The surface that this nanobody covered on its target, an archaeal adenylate kinase, was made up of a helix near the start of the chain, the strand that follows it, and parts of neighbouring helices and loops. All structures and effects on binding described here were computed by modelling the complex, and none was measured.

Target sequence: MIVVMGLPGAGKTTVLQGAMAGASGWKILNYGDLMFEIAKGEGLVSDRDEMRKLPVKQQKRVQDEVGDKLAGMKGRIILDTHCSVHTPTGYMPGLPFDQLRKLDIDYLVFVSAPAKDIVGRRKRDATRKRDSISIEEIESDSRVNISYLCAYSALSGATASIIMNADGKLEEAVGKLREIIKKVEEA

Starting nanobody: QVQLQESGGGLVQAGSSLRLACAATGSDLKILNGGWYRQAPGKQRGMVAIINDEGETNYADSVKGRFTISRDNAKNTVYLQMNSLKPEDTATYYCHAVIKEKIDGLMVDLNYWGQGTQVTVSS

Residues are numbered sequentially along each chain, not by an antibody scheme. In the starting model, the binder's CDR1 and CDR2 met target Gln17, while framework residues Tyr37 and Trp113 rested on target Ala21. CDR3 ran along the target strand from Lys27 to Leu29, and its Lys100 formed a salt bridge with target Asp33. Each round mutated the best design so far and was compared with it.

The first round changed histidine 96 to threonine in CDR3, and predicted affinity decreased relative to the starting design. The histidine had rested against target Ala21, whereas threonine made no lasting contact, probably because it was too short to reach the helix. A new hydrogen bond from binder Asn111 to the backbone of target Met20 did not make up the difference, so histidine stayed.

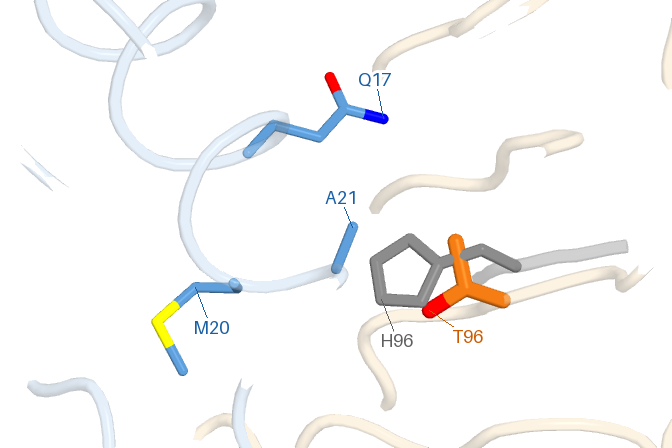
Histidine 96 to threonine near target Gln17, Met20 and Ala21, with the old side chain in gray, the new one in orange and target residues in blue. Here and below, any dashes link polar atoms that lie close in one sampled model; the discussion ignores those that don't recur across predictions.

Introduced into CDR3, valine 108 to aspartate was a large setback for predicted binding. Valine had nestled against Lys27 and Leu29 on the target strand, and the mutant could not be placed on the target with confidence. A nearby lysine may seem to invite an acid, but most of a lysine side chain is hydrocarbon, and burying a charge against it and a leucine would be costly.

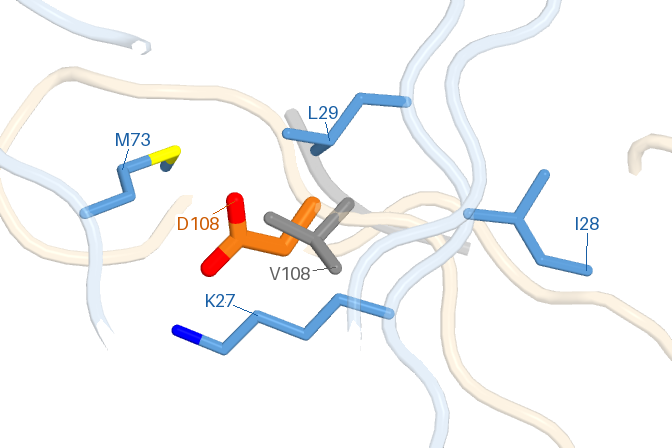
Valine 108 to aspartate beside target Lys27, Ile28, Leu29 and Met73.

With valine 108 to arginine, the binder was predicted to hold the target far less firmly. Again, no reliable arrangement of the complex emerged. Since both charges fared badly, the likely requirement here was a compact, nonpolar side chain, and valine was retained.

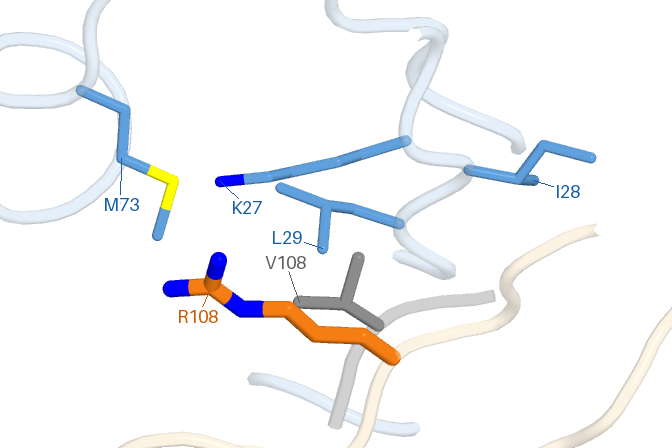
Valine 108 to arginine beside target Lys27, Ile28, Leu29 and Met73.

The next variant combined methionine 107 to isoleucine with leucine 110 to asparagine, both in CDR3, and its predicted affinity increased. Methionine had touched target Glu37, and isoleucine reached Asp33 as well. Asparagine only grazed target Trp26 and Lys27, giving up the leucine's closer contact with Lys27.

Elsewhere, binder Asn33 gained a hydrogen bond to the backbone of target Thr13, binder Glu54 paired with target Arg128, and binder Val98 met target Gln17, while binder Leu106 left target Leu34. These scattered changes suggested that the whole binder had settled a little differently. Neither mutation could be credited alone, and both were carried forward.

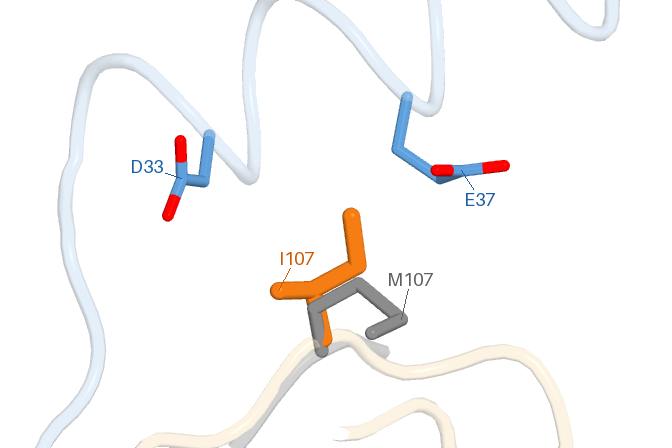
Methionine 107 to isoleucine beside target Asp33 and Glu37.

In CDR1, glycine 34 to alanine set predicted binding back. The backbone hydrogen bond from this position to target Gln17 survived, but binder Ile50 lost its contact with that glutamine. Even a methyl group may have crowded the fit around Gln17, so glycine was kept.

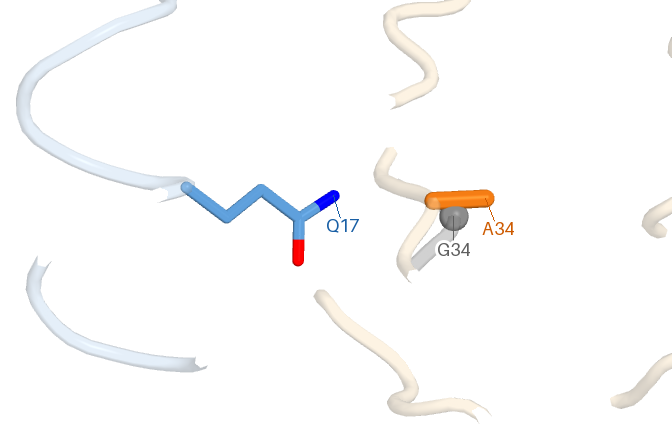
Glycine 34 to alanine beside target Gln17.

With asparagine 58 to isoleucine in CDR2, the modelled hold on the target was less firm. Both side chains lay against target Leu170, so the more hydrophobic residue found no new partner. Meanwhile, binder Asn33, Glu54 and Ile107 lost their links to target Thr13, Arg128 and Asp33, respectively. The branched side chain may have shifted the binder, and the mutation was dropped.

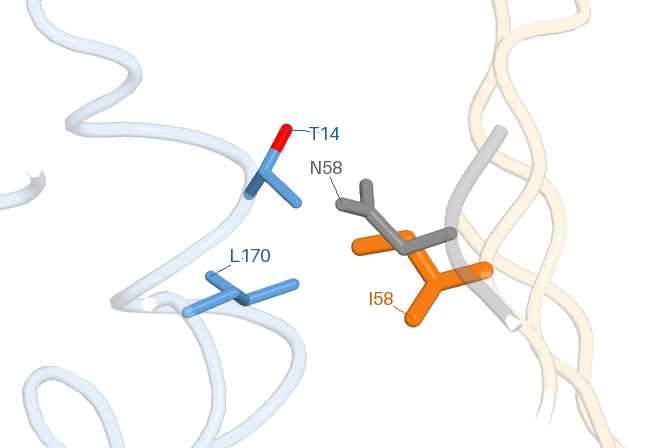
Asparagine 58 to isoleucine near target Thr14 and Leu170.

Changing aspartate 109 to proline in CDR3 sharply decreased predicted affinity. The aspartate had leaned on target Ile28 and joined it through a backbone-to-backbone hydrogen bond, although its charge sat close to that of target Asp33. Proline left the model without a dependable bound structure. It has no amide hydrogen and restricts the backbone, so it probably disrupted the pairing with the target strand. It was discarded.

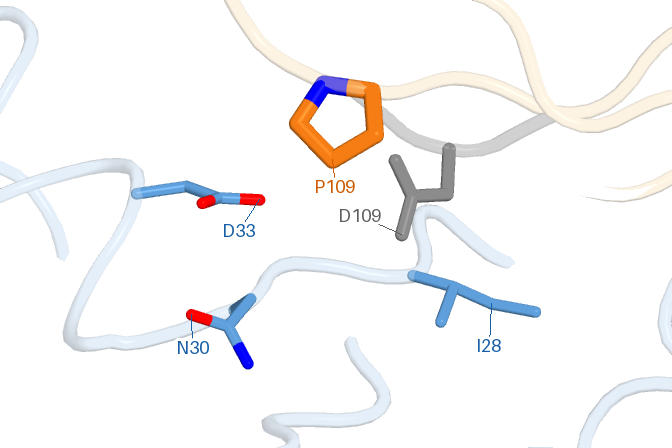
Aspartate 109 to proline near target Ile28, Asn30 and Asp33.

Glycine 35 to tyrosine, at the end of CDR1, was a severe setback for computed binding. Glycine had only brushed target Gln17, and with tyrosine it became unclear how the binder would sit at all. A light contact need not mean spare room: the ring probably could not fit between the binder and the helix. Glycine remained here too.

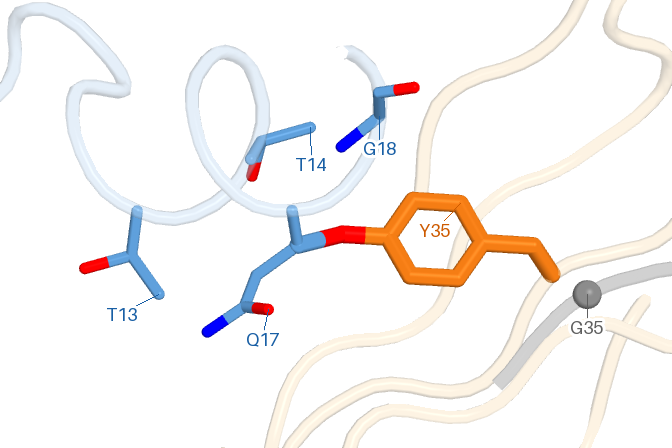
Glycine 35 to tyrosine near target Thr13, Thr14, Gln17 and Gly18.

With isoleucine 99 to valine and aspartate 109 to tyrosine together in CDR3, the binder was expected to hold the target about as firmly as before. Position 99 made no persistent contact with either side chain. Tyrosine preserved the backbone bond to target Ile28, added contact with target Asn30, and replaced the like-charge encounter with target Asp33 by a hydrogen bond. Binder His96 also reached target Met20, and binder Leu106 traded target Leu29 for Leu34. The contacts did not explain why this brought no net gain, and neither mutation was kept.

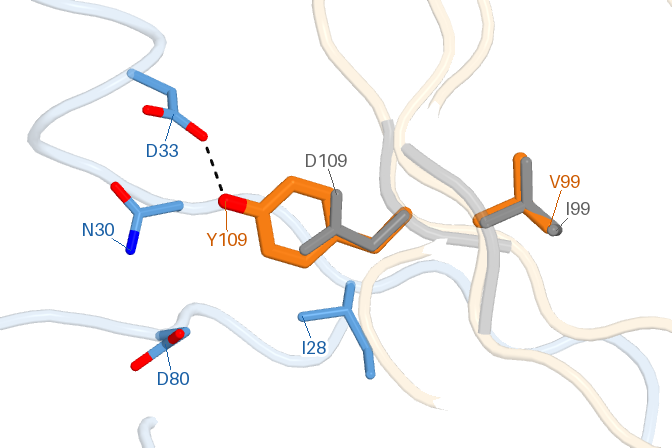
Aspartate 109 to tyrosine and isoleucine 99 to valine, with target Ile28, Asn30, Asp33 and Asp80.

A variant carrying isoleucine 50 to valine and asparagine 52 to glutamine in CDR2 had lower predicted affinity than the best design so far. Isoleucine had spanned target Thr14, Gln17 and Leu170, while the shorter valine just skimmed Gln17. Glutamine turned a faint contact with target Thr13 and Thr14 into a hydrogen bond with Thr14, but binder Glu54 lost its salt bridge to target Arg128. The lost packing may have outweighed the new bond, though the mutations were not tested separately. Both were set aside.

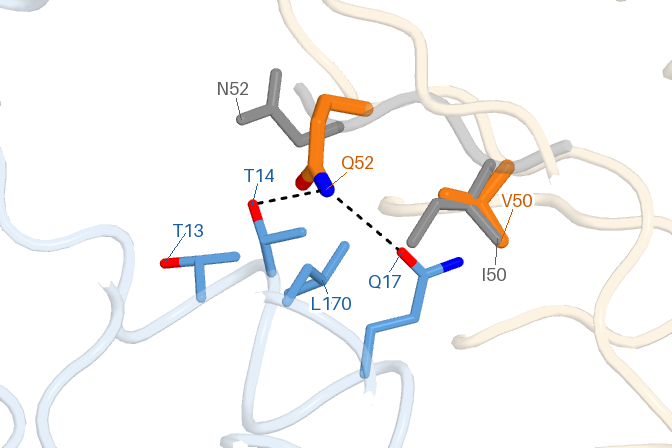
Isoleucine 50 to valine and asparagine 52 to glutamine near target Thr13, Thr14, Gln17 and Leu170.

Introduced alone, aspartate 109 to asparagine was an essentially neutral change for predicted binding. It removed the charge near target Asp33 and kept the backbone bond and side-chain contact with target Ile28. Binder Asn33, Val98 and Leu106 lost contacts with target Thr13, Gln17 and Leu29, respectively. Either the repulsion had been mild or these losses offset its relief, and aspartate stayed.

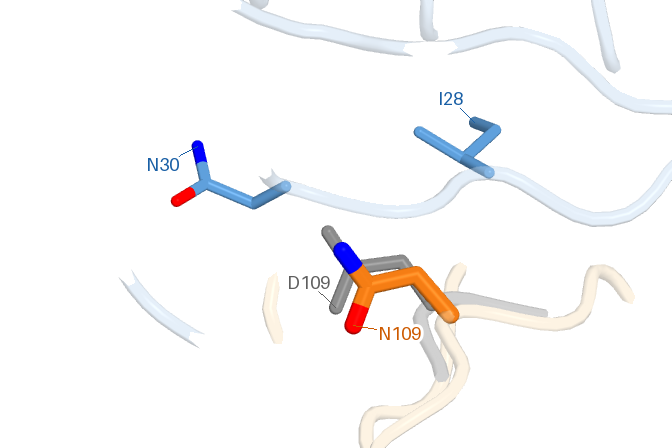
Aspartate 109 to asparagine beside target Ile28 and Asn30.

With asparagine 110 to alanine in CDR3, the binder's predicted grip loosened. Both residues made only glancing contact with target Trp26 and Lys27, so the local contacts offered no explanation. Binder Asn33 lost its bond to target Thr13, and binder Ile107 left target Asp33, hinting that asparagine helped position the loop. It was retained.

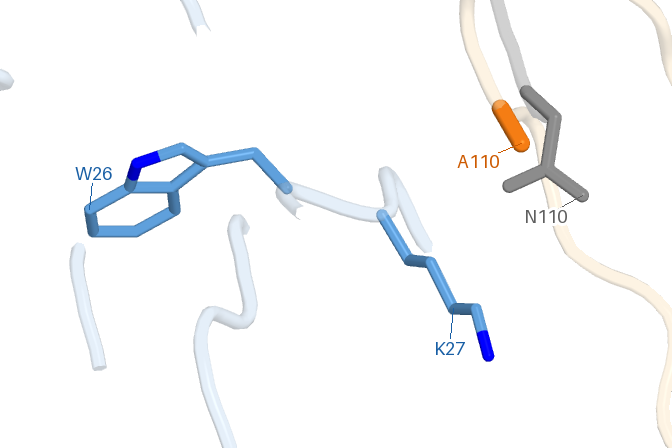
Asparagine 110 to alanine beside target Trp26 and Lys27.

Changing valine 98 to isoleucine in CDR3 increased predicted affinity. Valine had touched target Gln17, and isoleucine extended that contact to target Met20 and Ile28. The extra carbon seemed to fill a nonpolar space between the helix and the strand while preserving valine's branched shape. This variant became the best design so far.

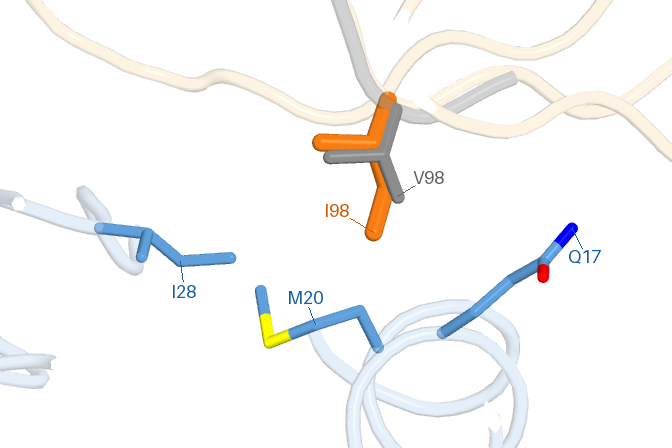
Valine 98 to isoleucine among target Gln17, Met20 and Ile28.

Introduced together, glutamate 54 to threonine in CDR2 and aspartate 109 to serine in CDR3 left predicted binding about where it was. Glu54 had no stable target contact in the design being mutated, so its earlier salt bridge appeared to be intermittent. Threonine lay at the fringe of target Asp125 and Thr127. Serine, like tyrosine and asparagine before it, preserved the backbone bond to target Ile28, which suggested that the main chain mattered most at position 109. The pair was not adopted.

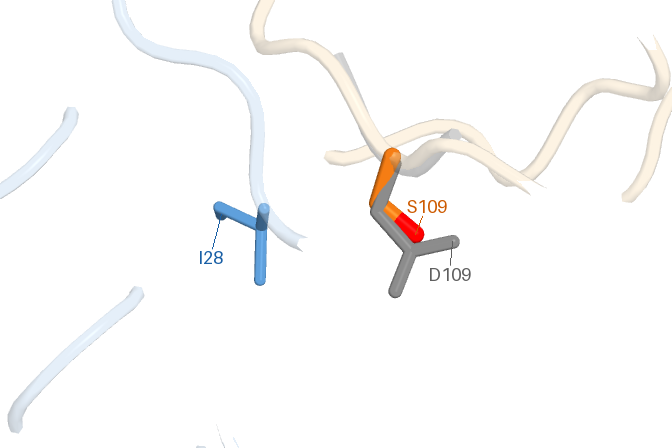
Aspartate 109 to serine beside target Ile28.

With isoleucine 103 to glutamate in CDR3, the binder held the target about as firmly in the prediction. Isoleucine had made no regular contact, whereas glutamate formed a salt bridge with target Lys27. Such pairs often gain little at a protein's surface, where water already satisfies both charges, and that may have applied here. Isoleucine stayed.

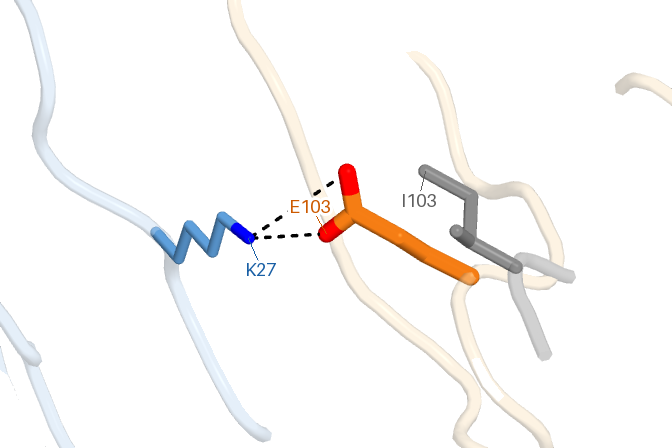
Isoleucine 103 to glutamate near target Lys27.

The variant with asparagine 111 to alanine in CDR3 showed increased predicted affinity. Asparagine had pressed against target Met20, which alanine only lightly touched, and binder His96 gained contact with target Gln17. Removing a polar group from beside the methionine may have let the loop settle closer to the helix. The mutation was kept.

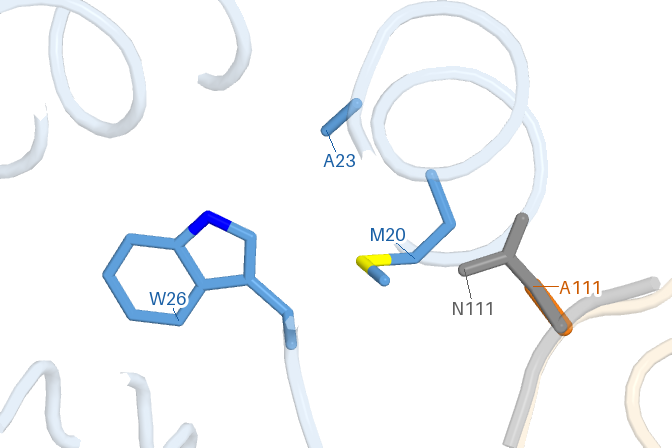
Asparagine 111 to alanine near target Met20, Ala23 and Trp26.

This was the best design overall, carrying valine 98 to isoleucine, methionine 107 to isoleucine, leucine 110 to asparagine and asparagine 111 to alanine. It was predicted to bind far better than the starting nanobody, with a confidently modelled interface.

Final nanobody: QVQLQESGGGLVQAGSSLRLACAATGSDLKILNGGWYRQAPGKQRGMVAIINDEGETNYADSVKGRFTISRDNAKNTVYLQMNSLKPEDTATYYCHAIIKEKIDGLIVDNAYWGQGTQVTVSS

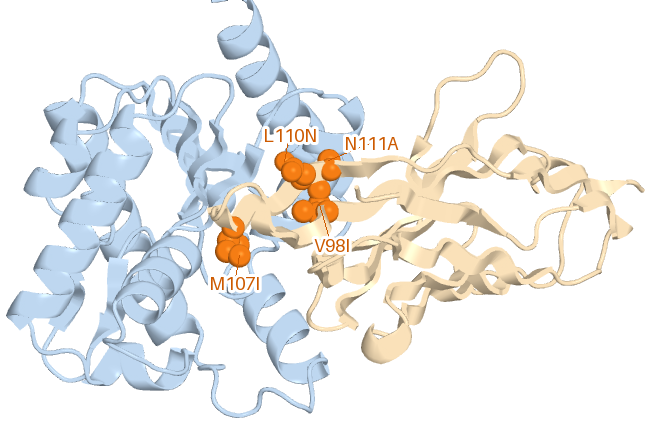
The whole final complex, with the target in pale blue, the binder in pale orange and the side chains that differ from the start as orange spheres.

The predictions favored a close fit to the target helix bearing Gln17, Met20 and Ala21. On the binder, that meant His96 for reach, Ile98 for nonpolar filling, a small alanine at 111, and glycines at 34 and 35, with Asn33, Tyr37, Ile50 and Trp113 completing the surface. Along the target strand, they favored a compact hydrophobic residue at binder position 108 and a backbone at 109 able to bond with target Ile28, with considerable freedom in that side chain. Binder Ile107 and Asn110 were favored as a pair, and binder Lys100 and Lys102 complemented target Asp33 and Glu37 in the final model, though neither lysine was tested.

The changes most strongly disfavored were charge at binder position 108, proline at 109 and a bulky ring at 35. Alanine at 34 or 110, threonine at 96, isoleucine at 58, and valine at 50 paired with glutamine at 52 also lowered predicted binding. Added hydrogen bonds and salt bridges did not reliably help, so the models favored fitting the helix and preserving the strand pairing first.